# Side-chain swaps in a minibinder for ABI gene family member 3-like

The binder covered a long helical surface of ABI gene family member 3-like, a protein from Euteleostomi. Leucines, valines and alanines lined much of this surface, with polar and charged residues among them. The 75-residue minibinder laid two helices against it.

Target sequence: MAELQQLQEFEIPTGREALLGNHRALLRVADYCEDNYAKATDKRKALEETMAFTTQALASVAYQVGNLAGHTLRMLDLQGAALRQVEARVSTLGQVRGWEGVLC

Starting binder: SEEPREIIDIIFDVLDALKKLVRIAYRIFFKDIEEDGDDDDDSDFGDAAYEFFQRFFGMINDIKSEVQKMRDRLE

Computed backbone of the complex, before any changes:
């Protein structure tokens, strides 16, 4: 219960905002890299900078997505466990009622 | 229920932005090889570049696998 609340109120919203920020930054970096290469006098240096940005971006995306997906899967596991517990109780009640309805 | 689907959408948007950056880097790299000669051994720089892009695609596939797990659970 406390773990589910932490995921829903902190871990997932924090990861979502980080990923949204990274999304905007990636678009800006991509535009910069394309323009920088077109305008560069030293094309190899511009390419090396693009590869460095791409490496950093990939590492950042992998980390942020991995964390967010992990937190989301954990939240779904906890919600599913709670739902299975309720479903088992309802199914048990439905099974008893089915017996009683047939006998009645 | 909408929150996990929103997260999936955001992840796909980020993956699309990352693919754009990788495509730009790949296009520039391919052009640079044709125009610039390497000082040392072209195979060393080219090998590093291929490993670099291979790692990118591998990591992207790993991310897609995580996203697929989330999508499967929503179904």
């Amino acid at each position: 219960m406390a773990e589910l609340q932490q995921l829903q109120e902190f871990e997932i919203p924090t990861g979502r905002e980080a990923l949204l920020g990274n999304h905007r930054a990636l678009l800006r970096v991509a535009d910069y890299c394309e323009d920088n290469y077109a305008k560069a006098t030293d094309k190899r240096k511009a390419l090396e900078e693009t590869m460095a940005f791409t490496t950093q971006a990939l590492a950042s995306v992998a980390y942020q997505v991995g964390n967010l997906a992990g937190h989301t899967l954990r939240m779904l596991d906890l919600q599913g466990a709670a739902l299975r517990q309720v479903e088992a109780r309802v199914s048990t009640l439905g099974q008893v009622r089915g017996w009683e309805g047939v006998l009645c | 229920s909408e929150e996990p689907r929103e997260i999936i959408d955001i992840i796909f948007d980020v993956l699309d932005a990352l693919k754009k950056l990788v495509r730009i880097a790949y296009r520039i790299f391919f052009k640079d090889i044709e125009e610039d000669g390497d000082d040392d051994d072209d195979s060393d720089f080219g090998d590093a570049a291929y490993e670099f892009f291979q790692r990118f695609f591998g990591m992207i596939n790993d991310i897609k696998s995580e996203v697929q797990k989330m999508r499967d659970r929503l179904e």

Nothing was measured at the bench: all structures and effects on binding were computed. A script made each candidate by swapping binder residues in the baseline, the best design up to that point.

## Candidate 1: E6Y

Glu6, early in the binder's first helix, formed a salt bridge with target Arg16. Swapping it for tyrosine was predicted to impair binding severely. The candidate had no reliable pose, but losing the negative charge opposite the arginine was a plausible cause.

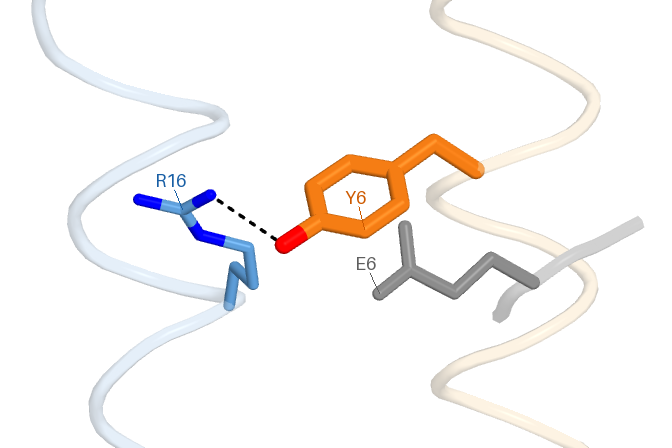
E6Y beside target Arg16, with the old side chain gray, the new one orange and target residues blue, as in all the close-ups. In every panel, a dashed line is a polar contact in that particular model; the text follows the consensus of the predictions, so the two can differ.

## Candidate 2: E6D and I24N

The same glutamate became aspartate, while binder Ile24, which rested on target Ala30 and Glu34, became asparagine. The pair was inferior by the score, and its placement on the target was uncertain. Aspartate kept the charge but may have reached Arg16 poorly, and asparagine offered less nonpolar surface. Either could have been responsible.

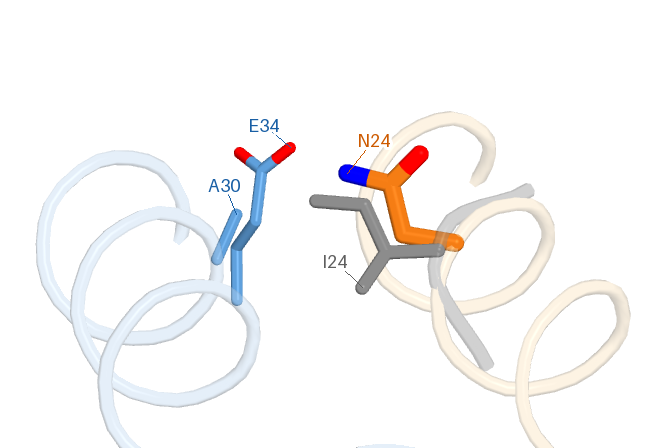
I24N near target Ala30 and Glu34, with the variant laid onto the earlier design's pose.

## Candidate 3: I10L and A49Y

Binder Ile10 lay against target Arg16, Leu19 and Leu20, and Ala49 in the second helix grazed target Met51. Together, the swaps were predicted to improve binding, and this became the baseline.

Leu10 kept the same partners, Tyr49 still only brushed Met51, and binder Arg27 lost its salt bridge to target Glu34. These contacts did not explain the gain, though leucine generally suits a helix better than isoleucine does.

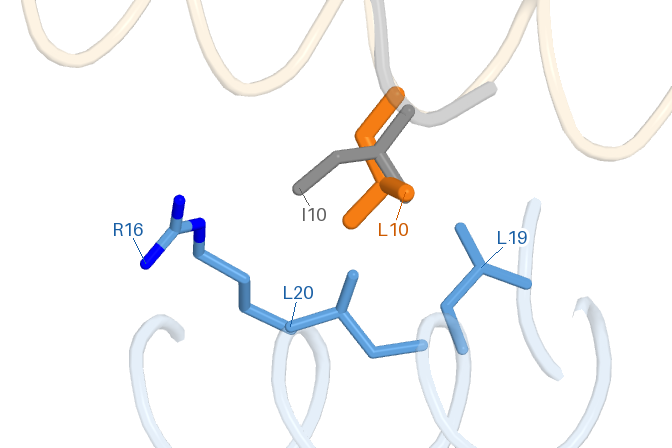
I10L among target Arg16, Leu19 and Leu20.

## Candidate 4: V14S, F29Y and F45Q

Binder Val14 nestled among target Leu19, His23 and Val61, Phe29 leaned on target Leu47, and Phe45 skimmed target Arg44. The three swaps left predicted binding essentially unchanged, so the baseline stayed.

Ser14 retained only Leu19, Tyr29 still met Leu47, and Gln45 lightly touched Arg44 and Glu48 of the target. Salt bridges formed from binder Arg27 to target Glu34 and from binder Asp32 to target Arg44, perhaps offsetting the lost packing.

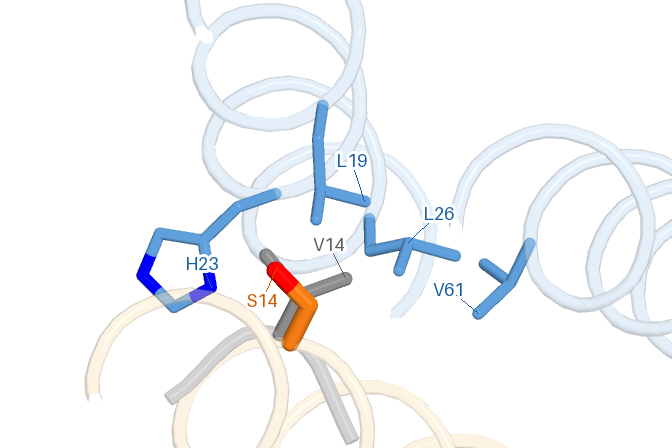
V14S with target Leu19, His23, Leu26 and Val61.

## Candidate 5: I7Y

Binder Ile7 sat against target Ile12 and Leu68. By the score, tyrosine here was inferior. No dependable pose emerged, so it could only be inferred that a large ring with a hydroxyl suited this aliphatic patch less well.

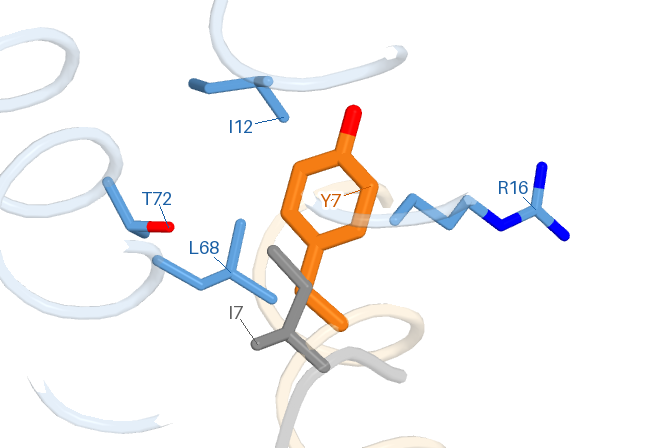
I7Y near target Ile12, Arg16, Leu68 and Thr72.

## Candidate 6: L21A and F45I

Binder Leu21, midway along the first helix, contacted target Val29 and Ala30, while Phe45 had only a glancing contact with target Arg44. A large impairment of binding was predicted, and the complex could not be modelled with confidence. Removing leucine's hydrophobic bulk seemed the likelier cause, although the swaps were not separated.

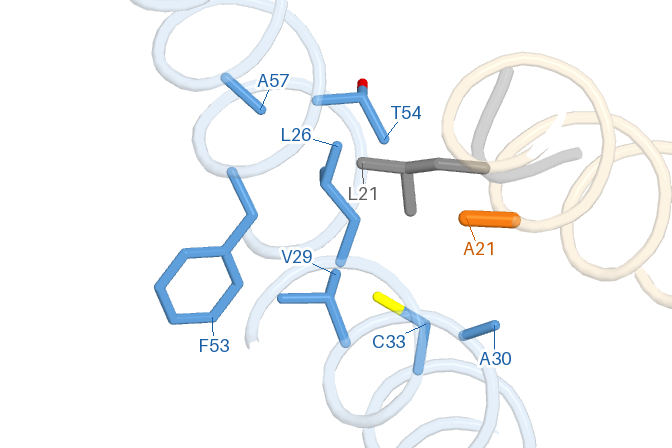
L21A among target Leu26, Val29, Ala30, Cys33, Phe53, Thr54 and Ala57.

## Candidate 7: P4A and L21R

Binder Pro4 lightly touched target Thr72, Met75 and Leu76, and Leu21 again started against target Val29 and Ala30. This candidate was far inferior by the score and lacked a trustworthy pose. Arginine would have brought charge into a nonpolar site. As with alanine, losing leucine's hydrophobic fit may have mattered, but P4A could also have contributed.

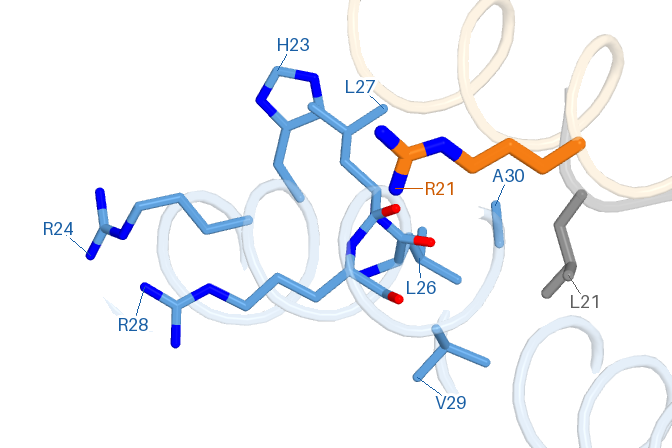
L21R near target His23, Leu26, Leu27, Val29 and Ala30, with the variant laid onto the earlier design's pose.

## Candidate 8: L18M and V22Q

Binder Leu18 reached target Leu26, Ala57, Leu58 and Val61, and nearby Val22 met target Thr54. The two swaps were predicted to impair binding.

Met18 held only Leu58 and Val61, Gln22 found no lasting partner, and binder Phe56 lost target Thr54 and Thr55. New contacts elsewhere, including binder Asp13 against target His23, apparently did not compensate for looser packing in the middle.

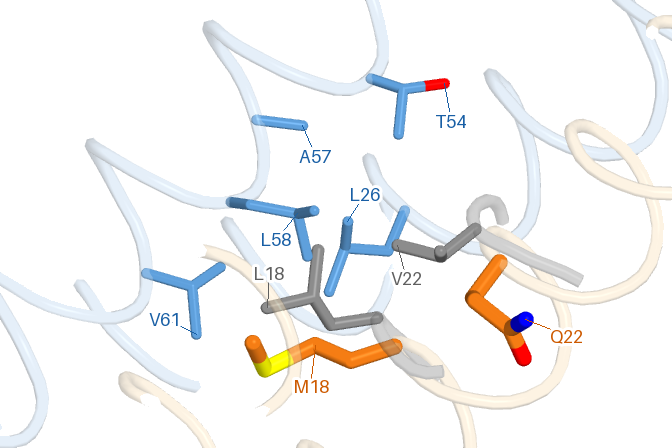
L18M and V22Q with target Leu26, Thr54, Ala57, Leu58 and Val61.

## Candidate 9: I28Q

Binder Ile28, toward the end of the first helix, rested on target Tyr37. Glutamine here was predicted to improve binding greatly and was carried forward.

Gln28 packed against target Tyr37 and Thr50, and hydrogen-bonded to Thr50 and the backbone of target Cys33. Binder Asp32 and Asp36 also gained salt bridges to target Arg44. The amide probably satisfied polar groups that isoleucine could not, while the rest of the side chain preserved the packing.

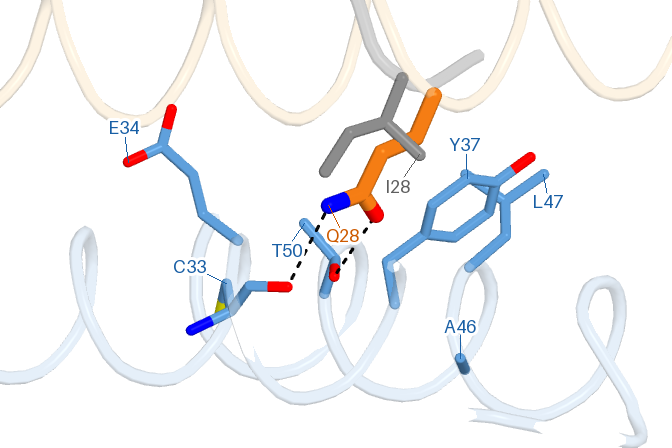
I28Q among target Cys33, Glu34, Tyr37, Ala46, Leu47 and Thr50.

## Candidate 10: D32L, Y49N and R73N

Binder Asp32 paired with target Arg44 and touched Leu47, while Tyr49 lay on target Met51. Binder Arg73 met target Leu73 and formed a salt bridge with Asp77. The combination was superior by the score and became the baseline.

Leu32 packed against Arg44 and Leu47, Asn49 kept Met51, and Asn73 had no stable target contact. Nonpolar packing at position 32 may have outweighed the lost charge pairs, but no swap was tested alone.

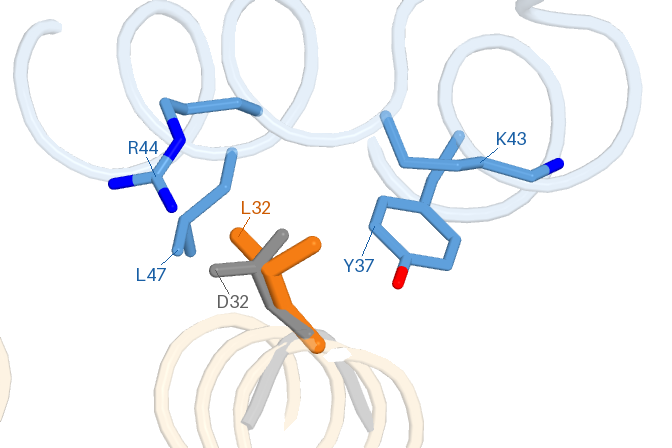
D32L beside target Tyr37, Lys43, Arg44 and Leu47.

## Candidate 11: A17H and K31T

Binder Ala17 faced target Leu26, and Lys31 just reached target Tyr37. Swapping both was predicted to impair binding.

His17 hydrogen-bonded to target His23 and packed against His23, Leu26 and Leu27, while Thr31 remained marginal at Tyr37. The added contacts did not account for the decline. Placing a polar ring beside leucines may have carried a cost.

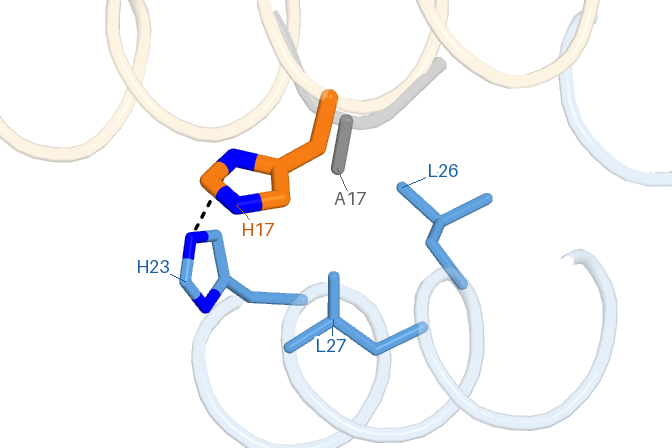
A17H with target His23, Leu26 and Leu27.

## Candidate 12: P4L and V14F

Binder Pro4 now rested on target Leu76, and Val14 sat among target Leu19, His23 and Val61. The score placed this candidate far below the baseline. With no convincing pose, crowding by phenylalanine and a disturbed start to the helix both remained possible explanations.

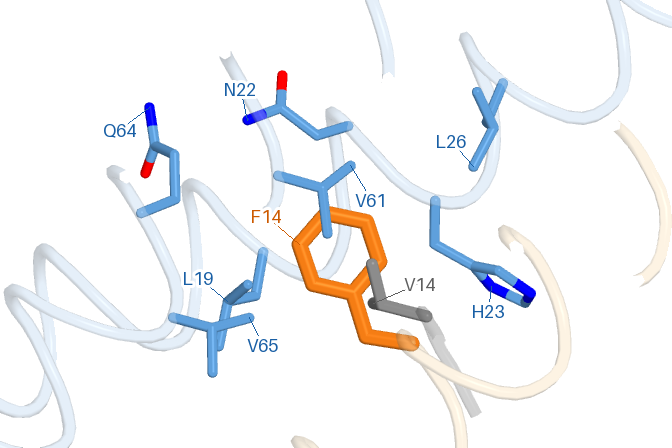
V14F near target Leu19, Asn22, His23, Leu26, Val61, Gln64 and Val65.

## Candidate 13: I7Y, M70L and N73R

Binder Ile7 touched target Leu68, Met70 lay across target Ala69, Thr72 and Leu73, and Asn73 had no consistent partner. This set was inferior by the score.

Tyr7 reached target Ile12, Arg16, Leu68 and Thr72, hydrogen-bonding to the threonine. Leu70 kept methionine's partners, and Arg73 regained target Leu73. The contacts gave no clear reason, but the tyrosine was a suspect because it had also lowered the score alone.

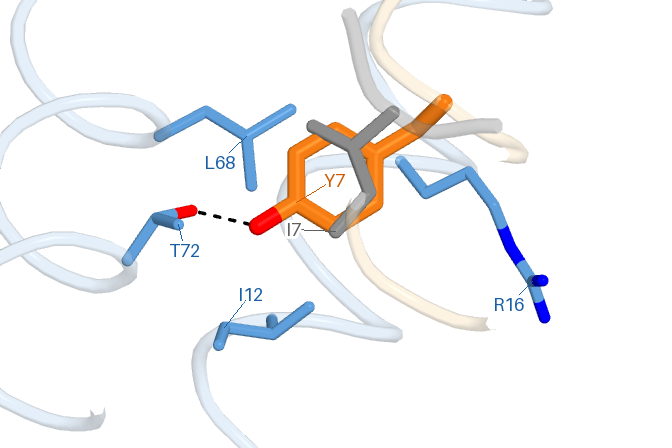
I7Y with target Ile12, Arg16, Leu68 and Thr72.

## Candidate 14: N49Y and F52Q

Asn49 and Phe52, on the binder's second helix, both contacted target Met51. The swaps were predicted to improve binding, and both entered the baseline.

The restored Tyr49 spanned target Leu47 and Met51, and Gln52 stayed on Met51. Binder Phe56 gained Met51 and Ile60 gained target Leu58, although Val22 lost target Thr54. The second helix may have settled more snugly, through either swap or both.

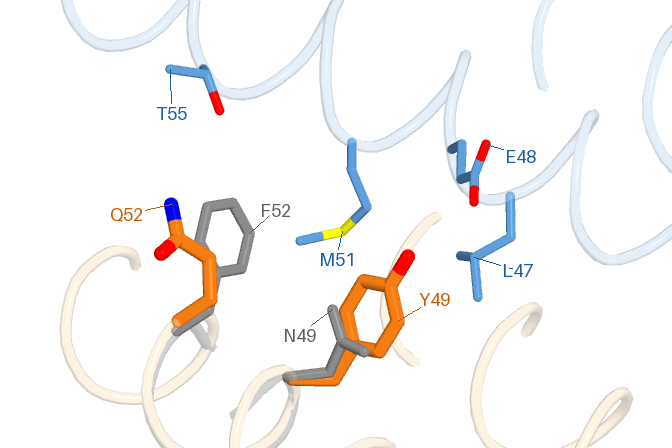
N49Y and F52Q near target Leu47, Glu48, Met51 and Thr55.

## Candidate 15: F12L and V14F

Binder Phe12 had no regular contact with the target, whereas Val14 still met target Leu19, His23 and Val61. Impaired binding was predicted for the pair.

Leu12 likewise had no steady partner. Phe14 kept valine's contacts and added target Asn22, Leu26 and Val65. Binder Ile11 gained neighbors, but Ile63 lost target Ala62, suggesting that the ring forced some repacking.

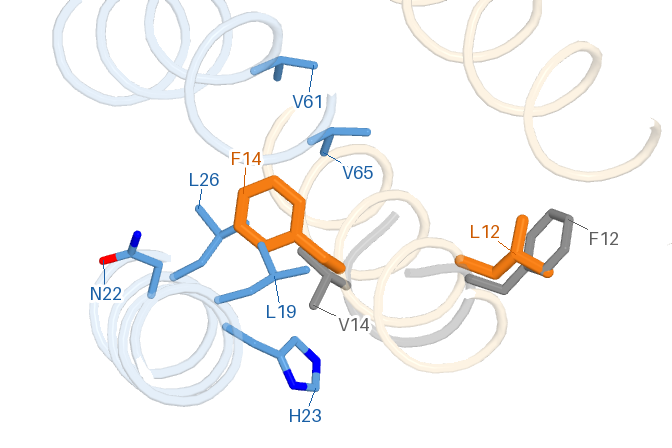
V14F and F12L, shown with target Leu19, Asn22, His23, Leu26, Val61 and Val65.

## Candidate 16: V14F

Binder Val14, between target Leu19, His23 and Val61, was swapped alone. The result was far inferior by the score.

Phe14 additionally reached target Asn22 and Leu26. Binder Ala17 gained target Leu27 and Leu21 gained Cys33, while Leu32 lost target Lys43. Since every candidate with Phe14 scored lower, and one with serine had held level, excess bulk was the likely problem. The contacts did not show why the loss was smaller alongside F12L.

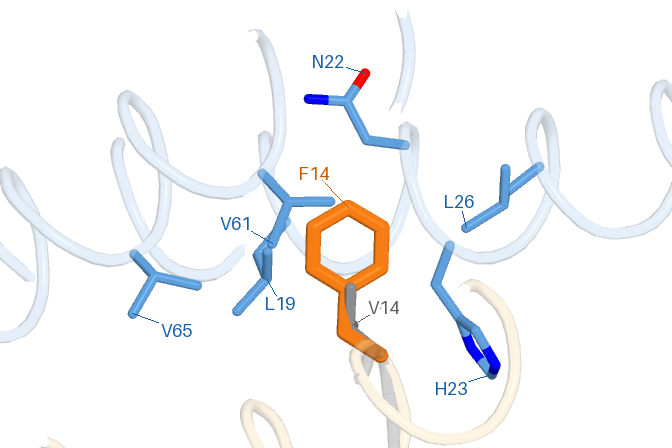
V14F among target Leu19, Asn22, His23, Leu26, Val61 and Val65.

## What the predictions favored

Candidate 14 was the best design, with a confidently modelled interface and far better predicted binding than the start. It carried I10L, I28Q, D32L, A49Y, F52Q and R73N.

Final binder: SEEPREIIDLIFDVLDALKKLVRIAYRQFFKLIEEDGDDDDDSDFGDAYYEQFQRFFGMINDIKSEVQKMRDNLE

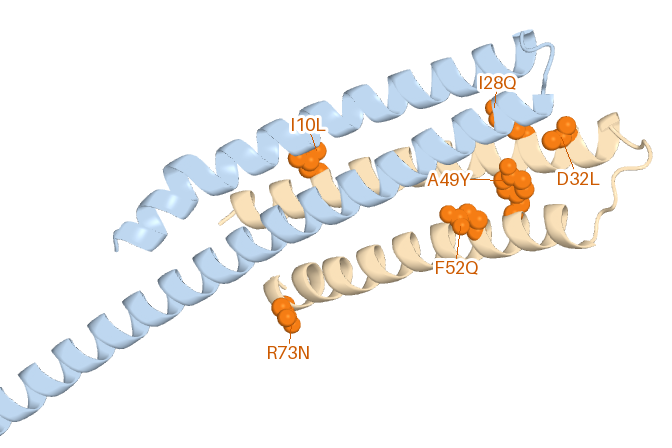
The whole final complex, with the target pale blue, the binder pale orange and side chains differing from the start as orange spheres.

The predictions favored an aliphatic face on the binder's first helix. Ile7 met target Leu68, Leu10 covered Leu19 and Leu20, Val14 sat by His23, Leu18 reached Leu26 and Leu58, and Leu21 lay on Val29 and Ala30. On the second helix, Tyr49, Phe56, Ile60 and Met70 supplied packing along the target from Leu47 to Leu73, though their separate contributions were untested.

Polar side chains were favored where they had well-placed partners. The clearest case was binder Gln28, bonding to target Thr50 and the Cys33 backbone, followed by Glu6 opposite target Arg16. Salt bridges from binder positions 32 and 73 could be given up, at least in combination with other changes.

The predictions argued against tyrosine at binder positions 6 and 7 and phenylalanine at 14. Less certainly, because these swaps came in pairs, they disfavored alanine or arginine at 21, histidine at 17, and methionine at 18 with glutamine at 22. Matching each side chain's size and polarity to its site appeared to matter more than adding contacts.